Nanobody design against a Spirochaetaceae glutaredoxin family protein

Target sequence: MPHQPESQDSLRYTDVNGSNNSNNVTVFALQRCGPCRDAKAFLDAHDVAYRYITVDWQLPDTRHAIKQRLEQAHGTRPIYPAIEVNGTLHFGFDAEQWTRLLDLGNGP

Starting nanobody (VHH): QVQLQESGGGLVQAGGSLRLSCVASGRISSNDPMVWFRQAPGKERKFVAAIRDKKEYYAESVKGRFTISRDNAKNTVHLQMNSLKPEDTAVYYCHSVDRELKQQYWGKGTQVTVSS

Here is the predicted structure of the unmutated complex.
């Protein structure tokens, strides 16, 4: 049974609207993270719809669960930002890679 | 279809300014972003700035120093780079995405070298 206690279950996030909304996109970021802010600016420039989760702002149990999930997927300490596109996680901001992941244009 | 051509690069002393231009050979909608990237030797391309529908977006490392602008009549995007630092040394690439055709285009780049 997934655990979501009503009073403490709330994942803290911001949903950003955008016309590029065909993918289910979540960004995991840290509060003090230059590459995370660069990634957000890139997504906003391309009018991408996404959920933005600042891991540092989560309550301790939620923060631990997120970090544990990211570590398991990465195989080591995660690199922020991480982006989840349609259920698949990718680590580190790479604008060329993210353009492909988000179907913003065909290219190498 | 669309070809992008950068110009305005060169050698400049730290604290100086340069203005880059990117001219597109085909029509680019104001709703399609025009983006500047830069690549230092041995590193991946990094986002610098973008403009879409009069909204400007900047990487943290360039905020307050660089200004992006678009001249739709000339099909041109500019990057005004002030207070240049040696860390800004890179090849600067212009990039555009045609959202309707789902095509992306890259320029060949222009070298910017900032001496200390």
């Amino acid at each position: 049974m997934p655990h979501q206690p009503e009073s403490q279950d709330s994942l803290r996030y911001t949903d950003v609207n955008g016309s590029n909304n065909s993918n289910n996109v979540t960004v995991f970021a840290l509060q003090r993270c230059g590459p995370c802010r660069d990634a957000k600016a890139f997504l906003d420039a391309h009018d991408v719809a996404y959920r933005y989760i600042t891991v540092d702002w989560q309550l301790p149990d939620t923060r631990h669960a997120i970090k544990q999930r990211l570590e398991q997927a990465h195989g080591t300490r995660p690199i922020y930002p991480a982006i989840e596109v349609n259920g698949t996680l990718h680590f580190g901001f790479d604008a060329e890679q993210w353009t492909r992941l988000l179907d913003l244009g065909n290219g190498p | 279809q669309v070809q992008l051509q950068e110009s305005g690069g060169g050698l400049v002393q730290a604290g100086g300014s340069l203005r880059l231009s990117c001219v597109a050979s085909g029509r680019i909608s104001s709703n399609d972003p025009m983006v500047w990237f830069r690549q230092a030797p041995g590193k991946e391309r990094k986002f610098v700035a973008a403009i879409r529908d009069k909204k400007e977006y900047y990487a943290e490392s360039v905020k307050g120093r660089f200004t992006i602008s678009r001249d739709n009549a000339k099909n041109t995007v500019h990057l005004q780079m002030n207070s240049l630092k040696p860390e800004d040394t890179a090849v600067y690439y212009c990039h555009s995405v045609d959202r309707e055709l789902k095509q992306q285009y890259w320029g060949k780049g222009t070298q910017v070298t900032v001496s200390s």

The target was a glutaredoxin family protein from a Spirochaetaceae bacterium, or possibly one domain of it. The site spanned the target's helix around Ala41 and Ala45, the helix beginning at Ala95, and nearby loops, including the tail around Leu104. Its nonpolar residues lay among acidic ones such as Asp38, Asp47 and Glu96. The nanobody met this surface with both its CDRs and its framework.

Nothing was tested in the laboratory, so all structures and effects on binding are model predictions. Residues are numbered sequentially along each chain, not by an antibody scheme. Each step mutated the best nanobody so far, called the reference, and was compared with it.

1. R99K was predicted to be neutral, and the starting design remained the reference. In CDR3, Arg99 had hydrogen-bonded to target Ser19, whereas lysine only brushed target Asn20 and Leu104. Among other shifts, the salt bridge from binder Arg45 to target Glu96 disappeared and a little packing was gained, apparently with no net effect.

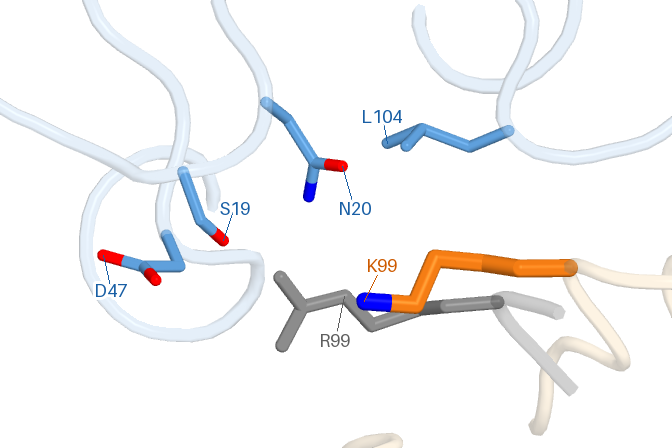
R99K near target Ser19, Asn20, Asp47 and Leu104, with the old side chain gray, the new one orange and target residues blue. Only one of the repeated predictions is pictured each time, with dashes for its possible hydrogen bonds; the text follows the consensus of the predictions, so the two can differ.

2. R99H+Q104F made predicted binding much weaker. His99 bonded to the backbone of target His46 instead of to Ser19. Gln104, also in CDR3, had hydrogen-bonded to the target backbone at Gly105 and Asn106; phenylalanine merely rested against target Leu104 and Gly105. Binder Lys102 lost its backbone bond to that tail as well. Loosening the tail was a plausible cause, although neither mutation was tried alone.

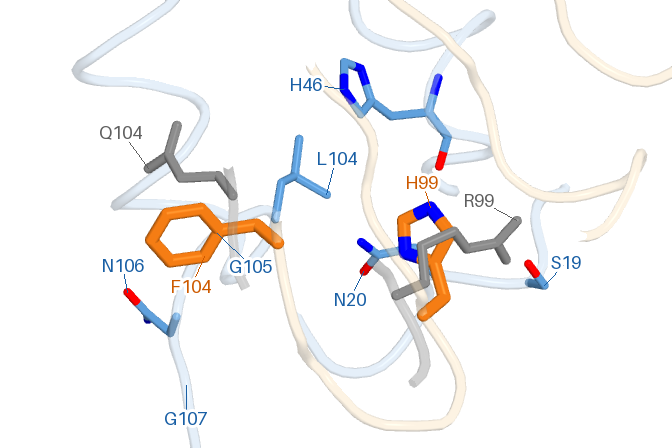
R99H+Q104F with target Ser19, Asn20, His46 and Leu104 to Gly107.

3. R52F was predicted to be strongly deleterious. Arg52 in CDR2 had donated hydrogen bonds to the backbone of target Asp44 and Ala45 and formed a salt bridge with Asp47. Phenylalanine lay against target Ala45 and Asp47 but could make neither kind of bond. Carbonyls at the end of a helix often lack partners, so this spot probably needed a donor.

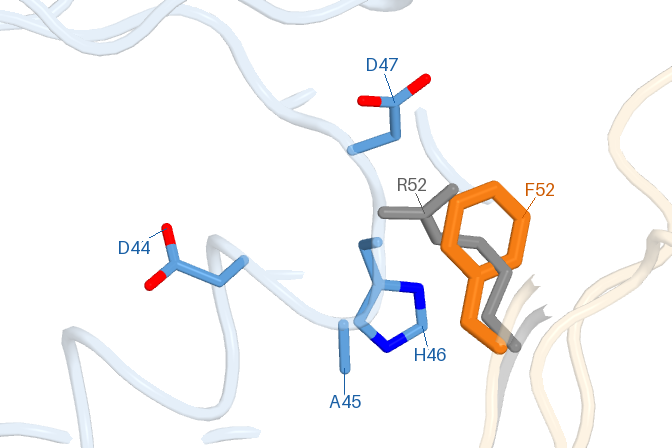
R52F beside target Asp44, Ala45, His46 and Asp47.

4. A50G+Y57W left predicted binding about the same and was not kept. In CDR2, position 50 only grazed target Ala45 with or without its methyl group. Trp57 retained the tyrosine's contacts with target Asp44 and Ala45 and reached Ala41, while binder Trp106 parted from target Glu96. The helix face seemed to accommodate a larger ring.

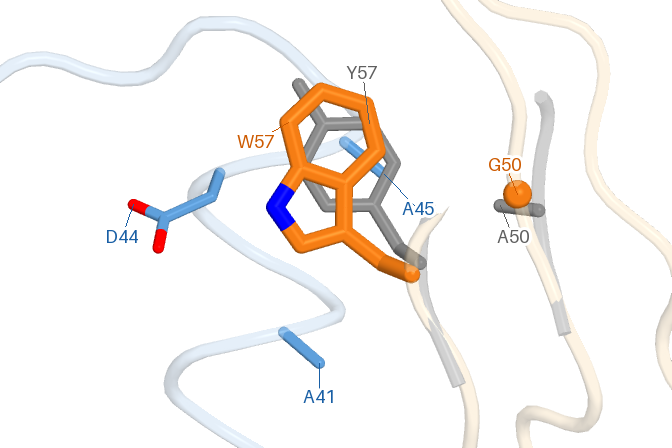
A50G+Y57W with target Ala41, Asp44 and Ala45.

5. With Y57H, predicted binding was weaker. Histidine touched target Asp44 and Ala45 just as tyrosine had, so the contacts did not explain the loss. A smaller, more polar ring may have covered this part of the helix less effectively.

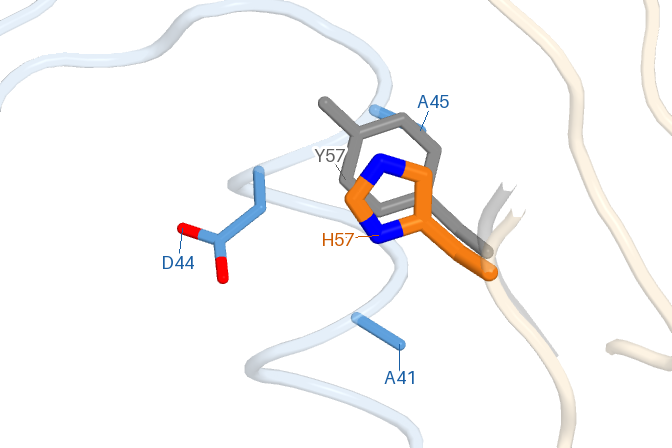
Y57H beside target Ala41, Asp44 and Ala45.

6. K102Y was strongly deleterious in the prediction. Lys102 in CDR3 had paired its backbone with that of target Asn106. The variant could not be placed reliably on the target, leaving its contacts unknown. Tyrosine has the same backbone groups, so the lost positive charge or the added bulk may have been responsible.

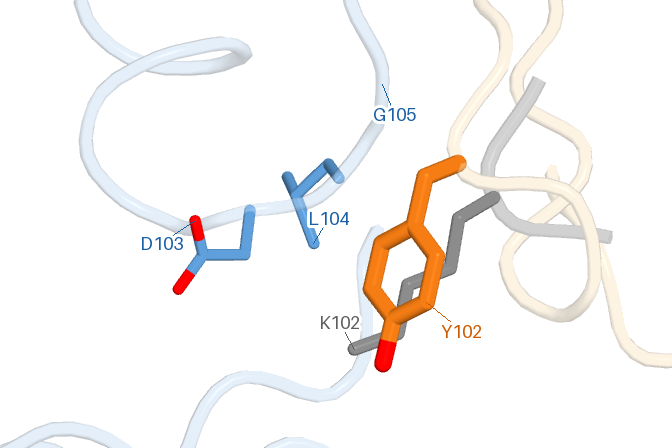
K102Y with target Asp103, Leu104 and Gly105.

7. Y58T+L101T was predicted to be beneficial and became the reference. Tyr58 in CDR2 had only skimmed target Ala41, and neither Leu101 in CDR3 nor either threonine made a consistent contact. Elsewhere, binder Tyr57 gained contact with target Ala41, binder Glu60 with Gly34, and binder Arg99 with Asp47, while binder Gln104 and Trp106 lost some interactions. The benefit appeared indirect and could not be assigned to either mutation.

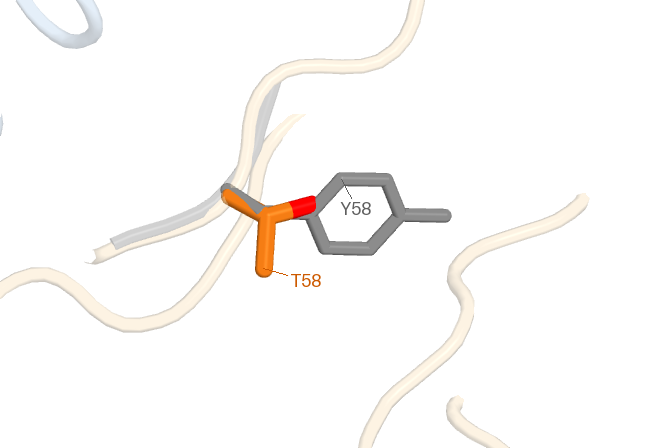
Y58T, with no target residue near enough to be drawn.

8. T58Y+K102Q gave much weaker predicted binding. In the new reference, Lys102 formed a salt bridge with target Asp103 and bonded to the target backbone at Asp103 and Asn106, while Thr58 stood clear. The variant had no dependable binding geometry. Because Tyr58 had been compatible with the starting complex, suspicion fell on the missing lysine, though this step did not isolate it.

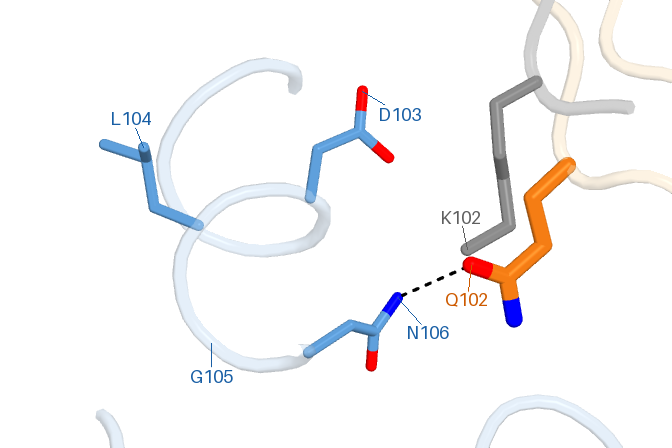
K102Q with target Asp103, Leu104, Gly105 and Asn106.

9. R52F+V97S was predicted to be highly deleterious. It removed the polar bonds from Arg52 to the target's helix end, and put a hydroxyl at CDR3 position 97, where valine had lightly touched target Leu104 and Gly105. The resulting complex was too uncertain to read. R52F had been damaging alone, so the serine's contribution was unknown.

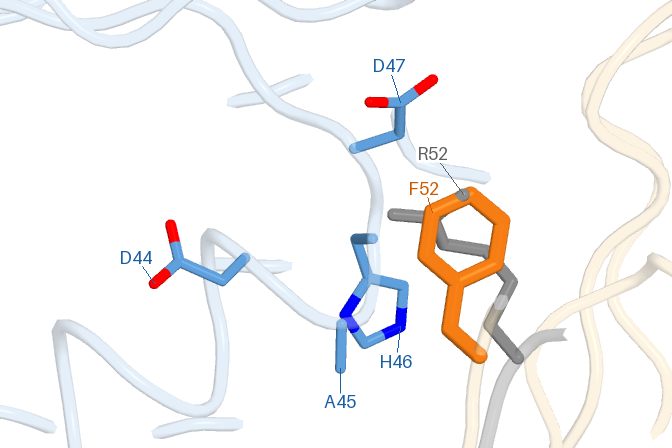
R52F with target residues Asp44 to Asp47.

10. Q104E strengthened predicted binding and was carried forward. Glutamine had hydrogen-bonded along the target backbone from Gly105 to Gly107. Glutamate kept a bond to target Gly107, lay against both glycines and formed a salt bridge with target Arg100. Binder Lys102 also gained contact with target Gly105. The new charge pair, made without a change in side-chain length, was the likely source of the gain.

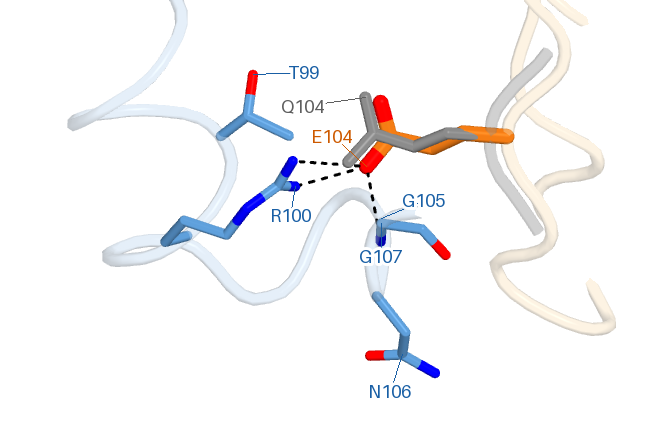
Q104E with target Thr99, Arg100 and Gly105 to Gly107.

11. Y57F was predicted to be neutral, leaving the reference unchanged. Phenylalanine covered target Ala41, Asp44 and Ala45 as tyrosine had. This suggested that the ring did the work and the hydroxyl added little.

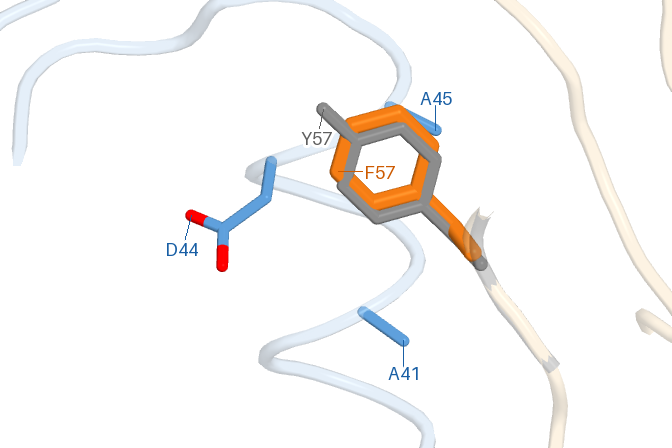
Y57F beside target Ala41, Asp44 and Ala45.

12. Predicted binding was weaker after Q103Y+E104D. In CDR3, Tyr103 settled against target Gly107 and Pro108, which glutamine had scarcely reached. Asp104 kept the bond to target Gly107 but lost the salt bridge to Arg100, presumably because it was shorter. Among other changes, binder Lys102 exchanged its hydrogen bond to the backbone of target Asp103 for one to Asn20. The added packing apparently did not offset these losses, but the mutations were not separated.

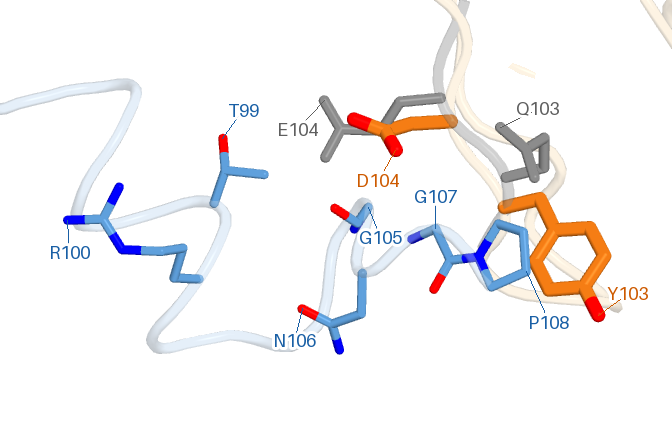
Q103Y+E104D with target Thr99, Arg100 and Gly105 to Pro108.

13. V97I+R99F was predicted to be beneficial, and this design became the reference. Ile97 pressed against target Leu104, where valine's contact had been marginal. Phe99 gave up arginine's hydrogen bond to target Ser19 and salt bridge to Asp47, lying instead against target Asn20, His46 and Leu104. Together they plausibly buried the target's leucine better, though their shares of the gain were unresolved.

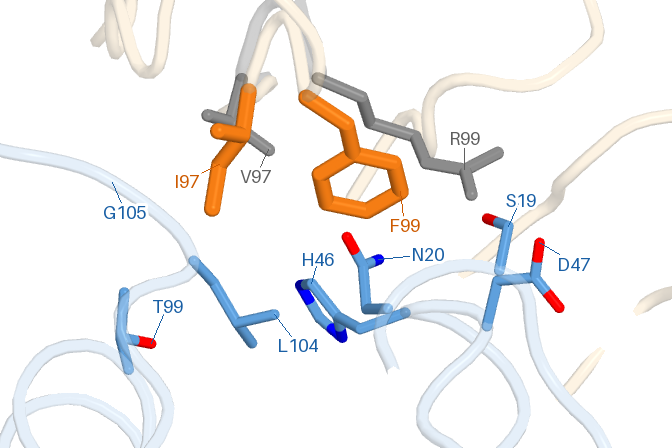
V97I+R99F with target residues including Ser19, Asn20, His46, Asp47 and Leu104.

14. P33Y+E104D weakened predicted binding greatly. Pro33 in CDR1 had sat against target His46, and Glu104 had paired with target Arg100. No trustworthy arrangement emerged for the variant. Crowding by the tyrosine, the shorter reach of aspartate, or both could have contributed.

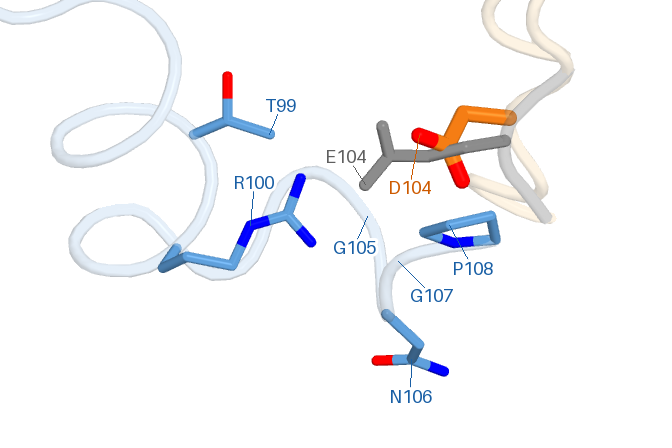
E104D, overlaid on the reference pose, with target Thr99, Arg100 and Gly105 to Pro108.

15. Y57F+F99L made no clear difference to predicted binding and was not adopted. Phe57 preserved the tyrosine's helix contacts. Leu99 only brushed target His46 and Asp47, losing the ring's closer fit, while binder Ile97 and Lys102 adjusted their contacts along the target's tail. An aromatic residue at binder position 99 therefore seemed dispensable, at least with Ile97 present.

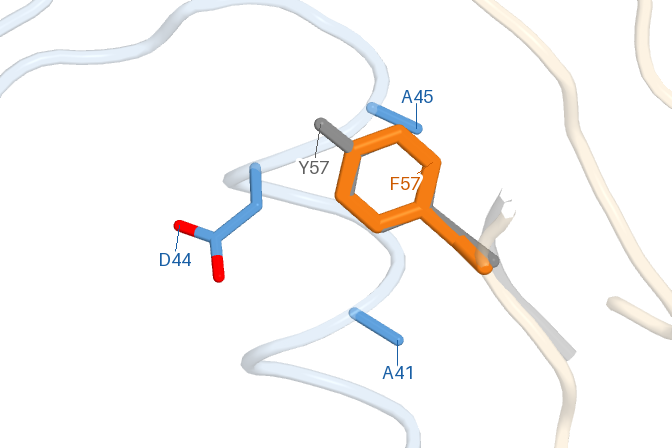
Y57F with target Ala41, Asp44 and Ala45.

16. R52N was neutral in the prediction, and the reference kept its arginine. Asparagine maintained the hydrogen bonds to the backbone of target Asp44 and Ala45. It lost the salt bridge to target Asp47, but binder Lys54 formed one instead. Set beside R52F, this suggested that donating hydrogen bonds mattered more here than carrying a charge, at least when a neighbor could supply that charge.

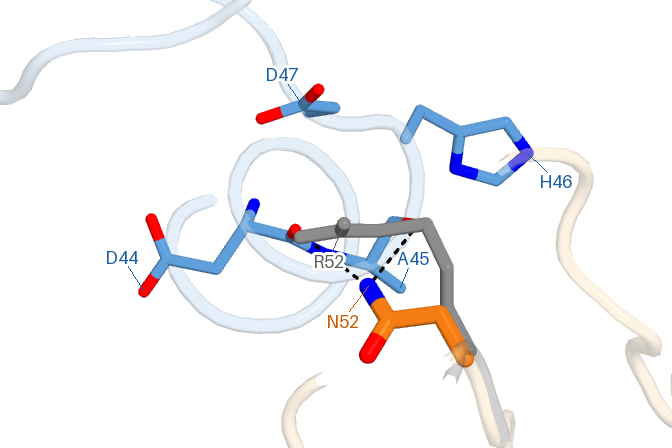
R52N beside target Asp44, Ala45, His46 and Asp47.

17. A50L+E104N was predicted to be strongly deleterious. Where Ala50 had hardly met the target, leucine contacted target Phe42 and Ala45, and binder Phe47 shifted from target Ala41 and Phe42 toward Asp38. Binder Arg52 also lost its bond to the backbone of target Ala45. Asn104 bonded to the target's tail but made no salt bridge with Arg100. The leucine may have displaced its neighbors, although its effect could not be separated from the asparagine's.

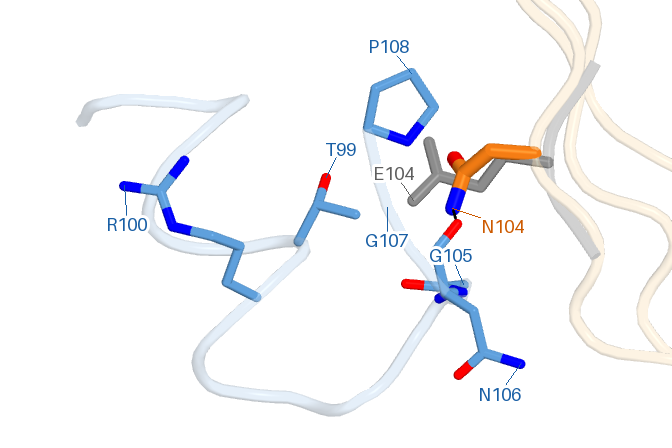
E104N with target Thr99, Arg100 and Gly105 to Pro108.

18. With T58Y+E104Q, predicted binding was essentially unchanged, and the reference stood. Either residue at position 58 only grazed target Ala41. Gln104 lost the salt bridge to target Arg100 but bonded to the target backbone at Gly105 and Asn106. Both mutations reversed changes from earlier favorable steps, and the contacts did not explain why this cost nothing. The salt bridge appeared optional in this background.

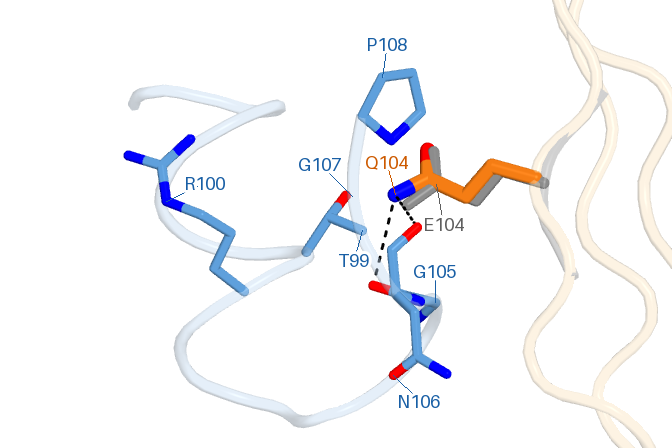
E104Q with target Thr99, Arg100 and Gly105 to Pro108.

19. P33S+Y57H led to far weaker predicted binding. Ser33 replaced proline's contact with target His46 by a hydrogen bond to the backbone of target Ala45. His57 left target Asp44 and Ala45 for Arg37 and Asp38, bonding to the latter and still touching Ala41. The new polar bonds apparently did not compensate for the altered packing. Y57H had been deleterious alone, and losing the proline may have added to the damage.

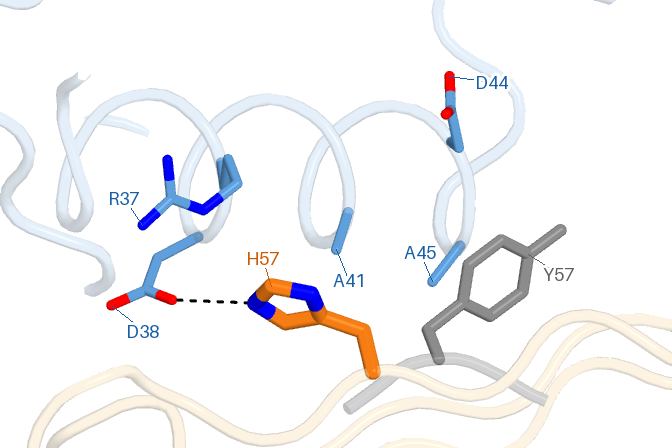
Y57H with target Arg37, Asp38, Ala41, Asp44 and Ala45.

The best design was the reference from step 13, carrying Y58T+V97I+R99F+L101T+Q104E. Its predicted binding was much stronger than that of the starting nanobody, and its interface was modelled with confidence.

Final nanobody: QVQLQESGGGLVQAGGSLRLSCVASGRISSNDPMVWFRQAPGKERKFVAAIRDKKEYTAESVKGRFTISRDNAKNTVHLQMNSLKPEDTAVYYCHSIDFETKQEYWGKGTQVTVSS

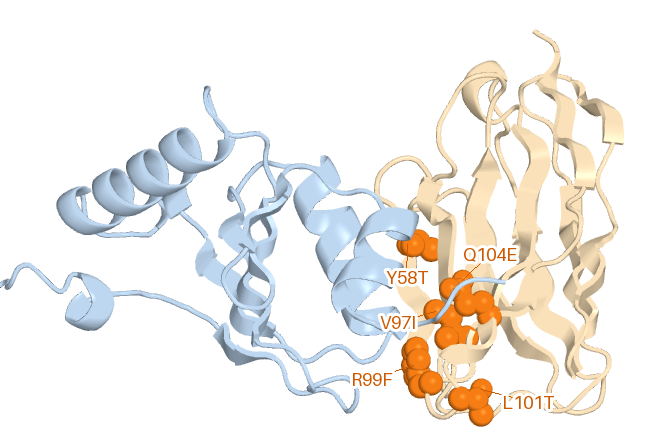
The final complex, with the target pale blue, the binder pale orange and side chains that differ from the start as orange spheres.

Along the target's helix around Ala41, the predictions favored nonpolar cover with a hydrogen-bond donor at its end. Binder position 57 accepted tyrosine, phenylalanine or, alongside A50G, tryptophan. Binder position 52 accepted arginine or asparagine, with a positive residue paired to target Asp47 in either case. The framework supplied further contacts, never tested by mutation: binder Phe47 met target Ala41, Phe42 and Phe93, binder Phe37 met target Ala95, and binder Arg45 and Glu60 paired with target Glu96 and Arg37, respectively.

At the target's tail, the predictions favored nonpolar side chains at binder positions 97 and 99 near target Leu104, and binder Lys102 beside target Asp103 and Asn106. Binder position 104 did best with a long polar side chain able to bond to the tail's backbone. Glutamate also reached target Arg100, although glutamine did about as well in a later background.

The clearest things to avoid, each predicted to be deleterious alone, were phenylalanine at binder position 52, histidine at 57 and tyrosine at 102. Replacing binder Pro33, enlarging Ala50, or putting a shorter or aromatic residue at 104 also accompanied weaker predicted binding, but only ever in combination with another mutation.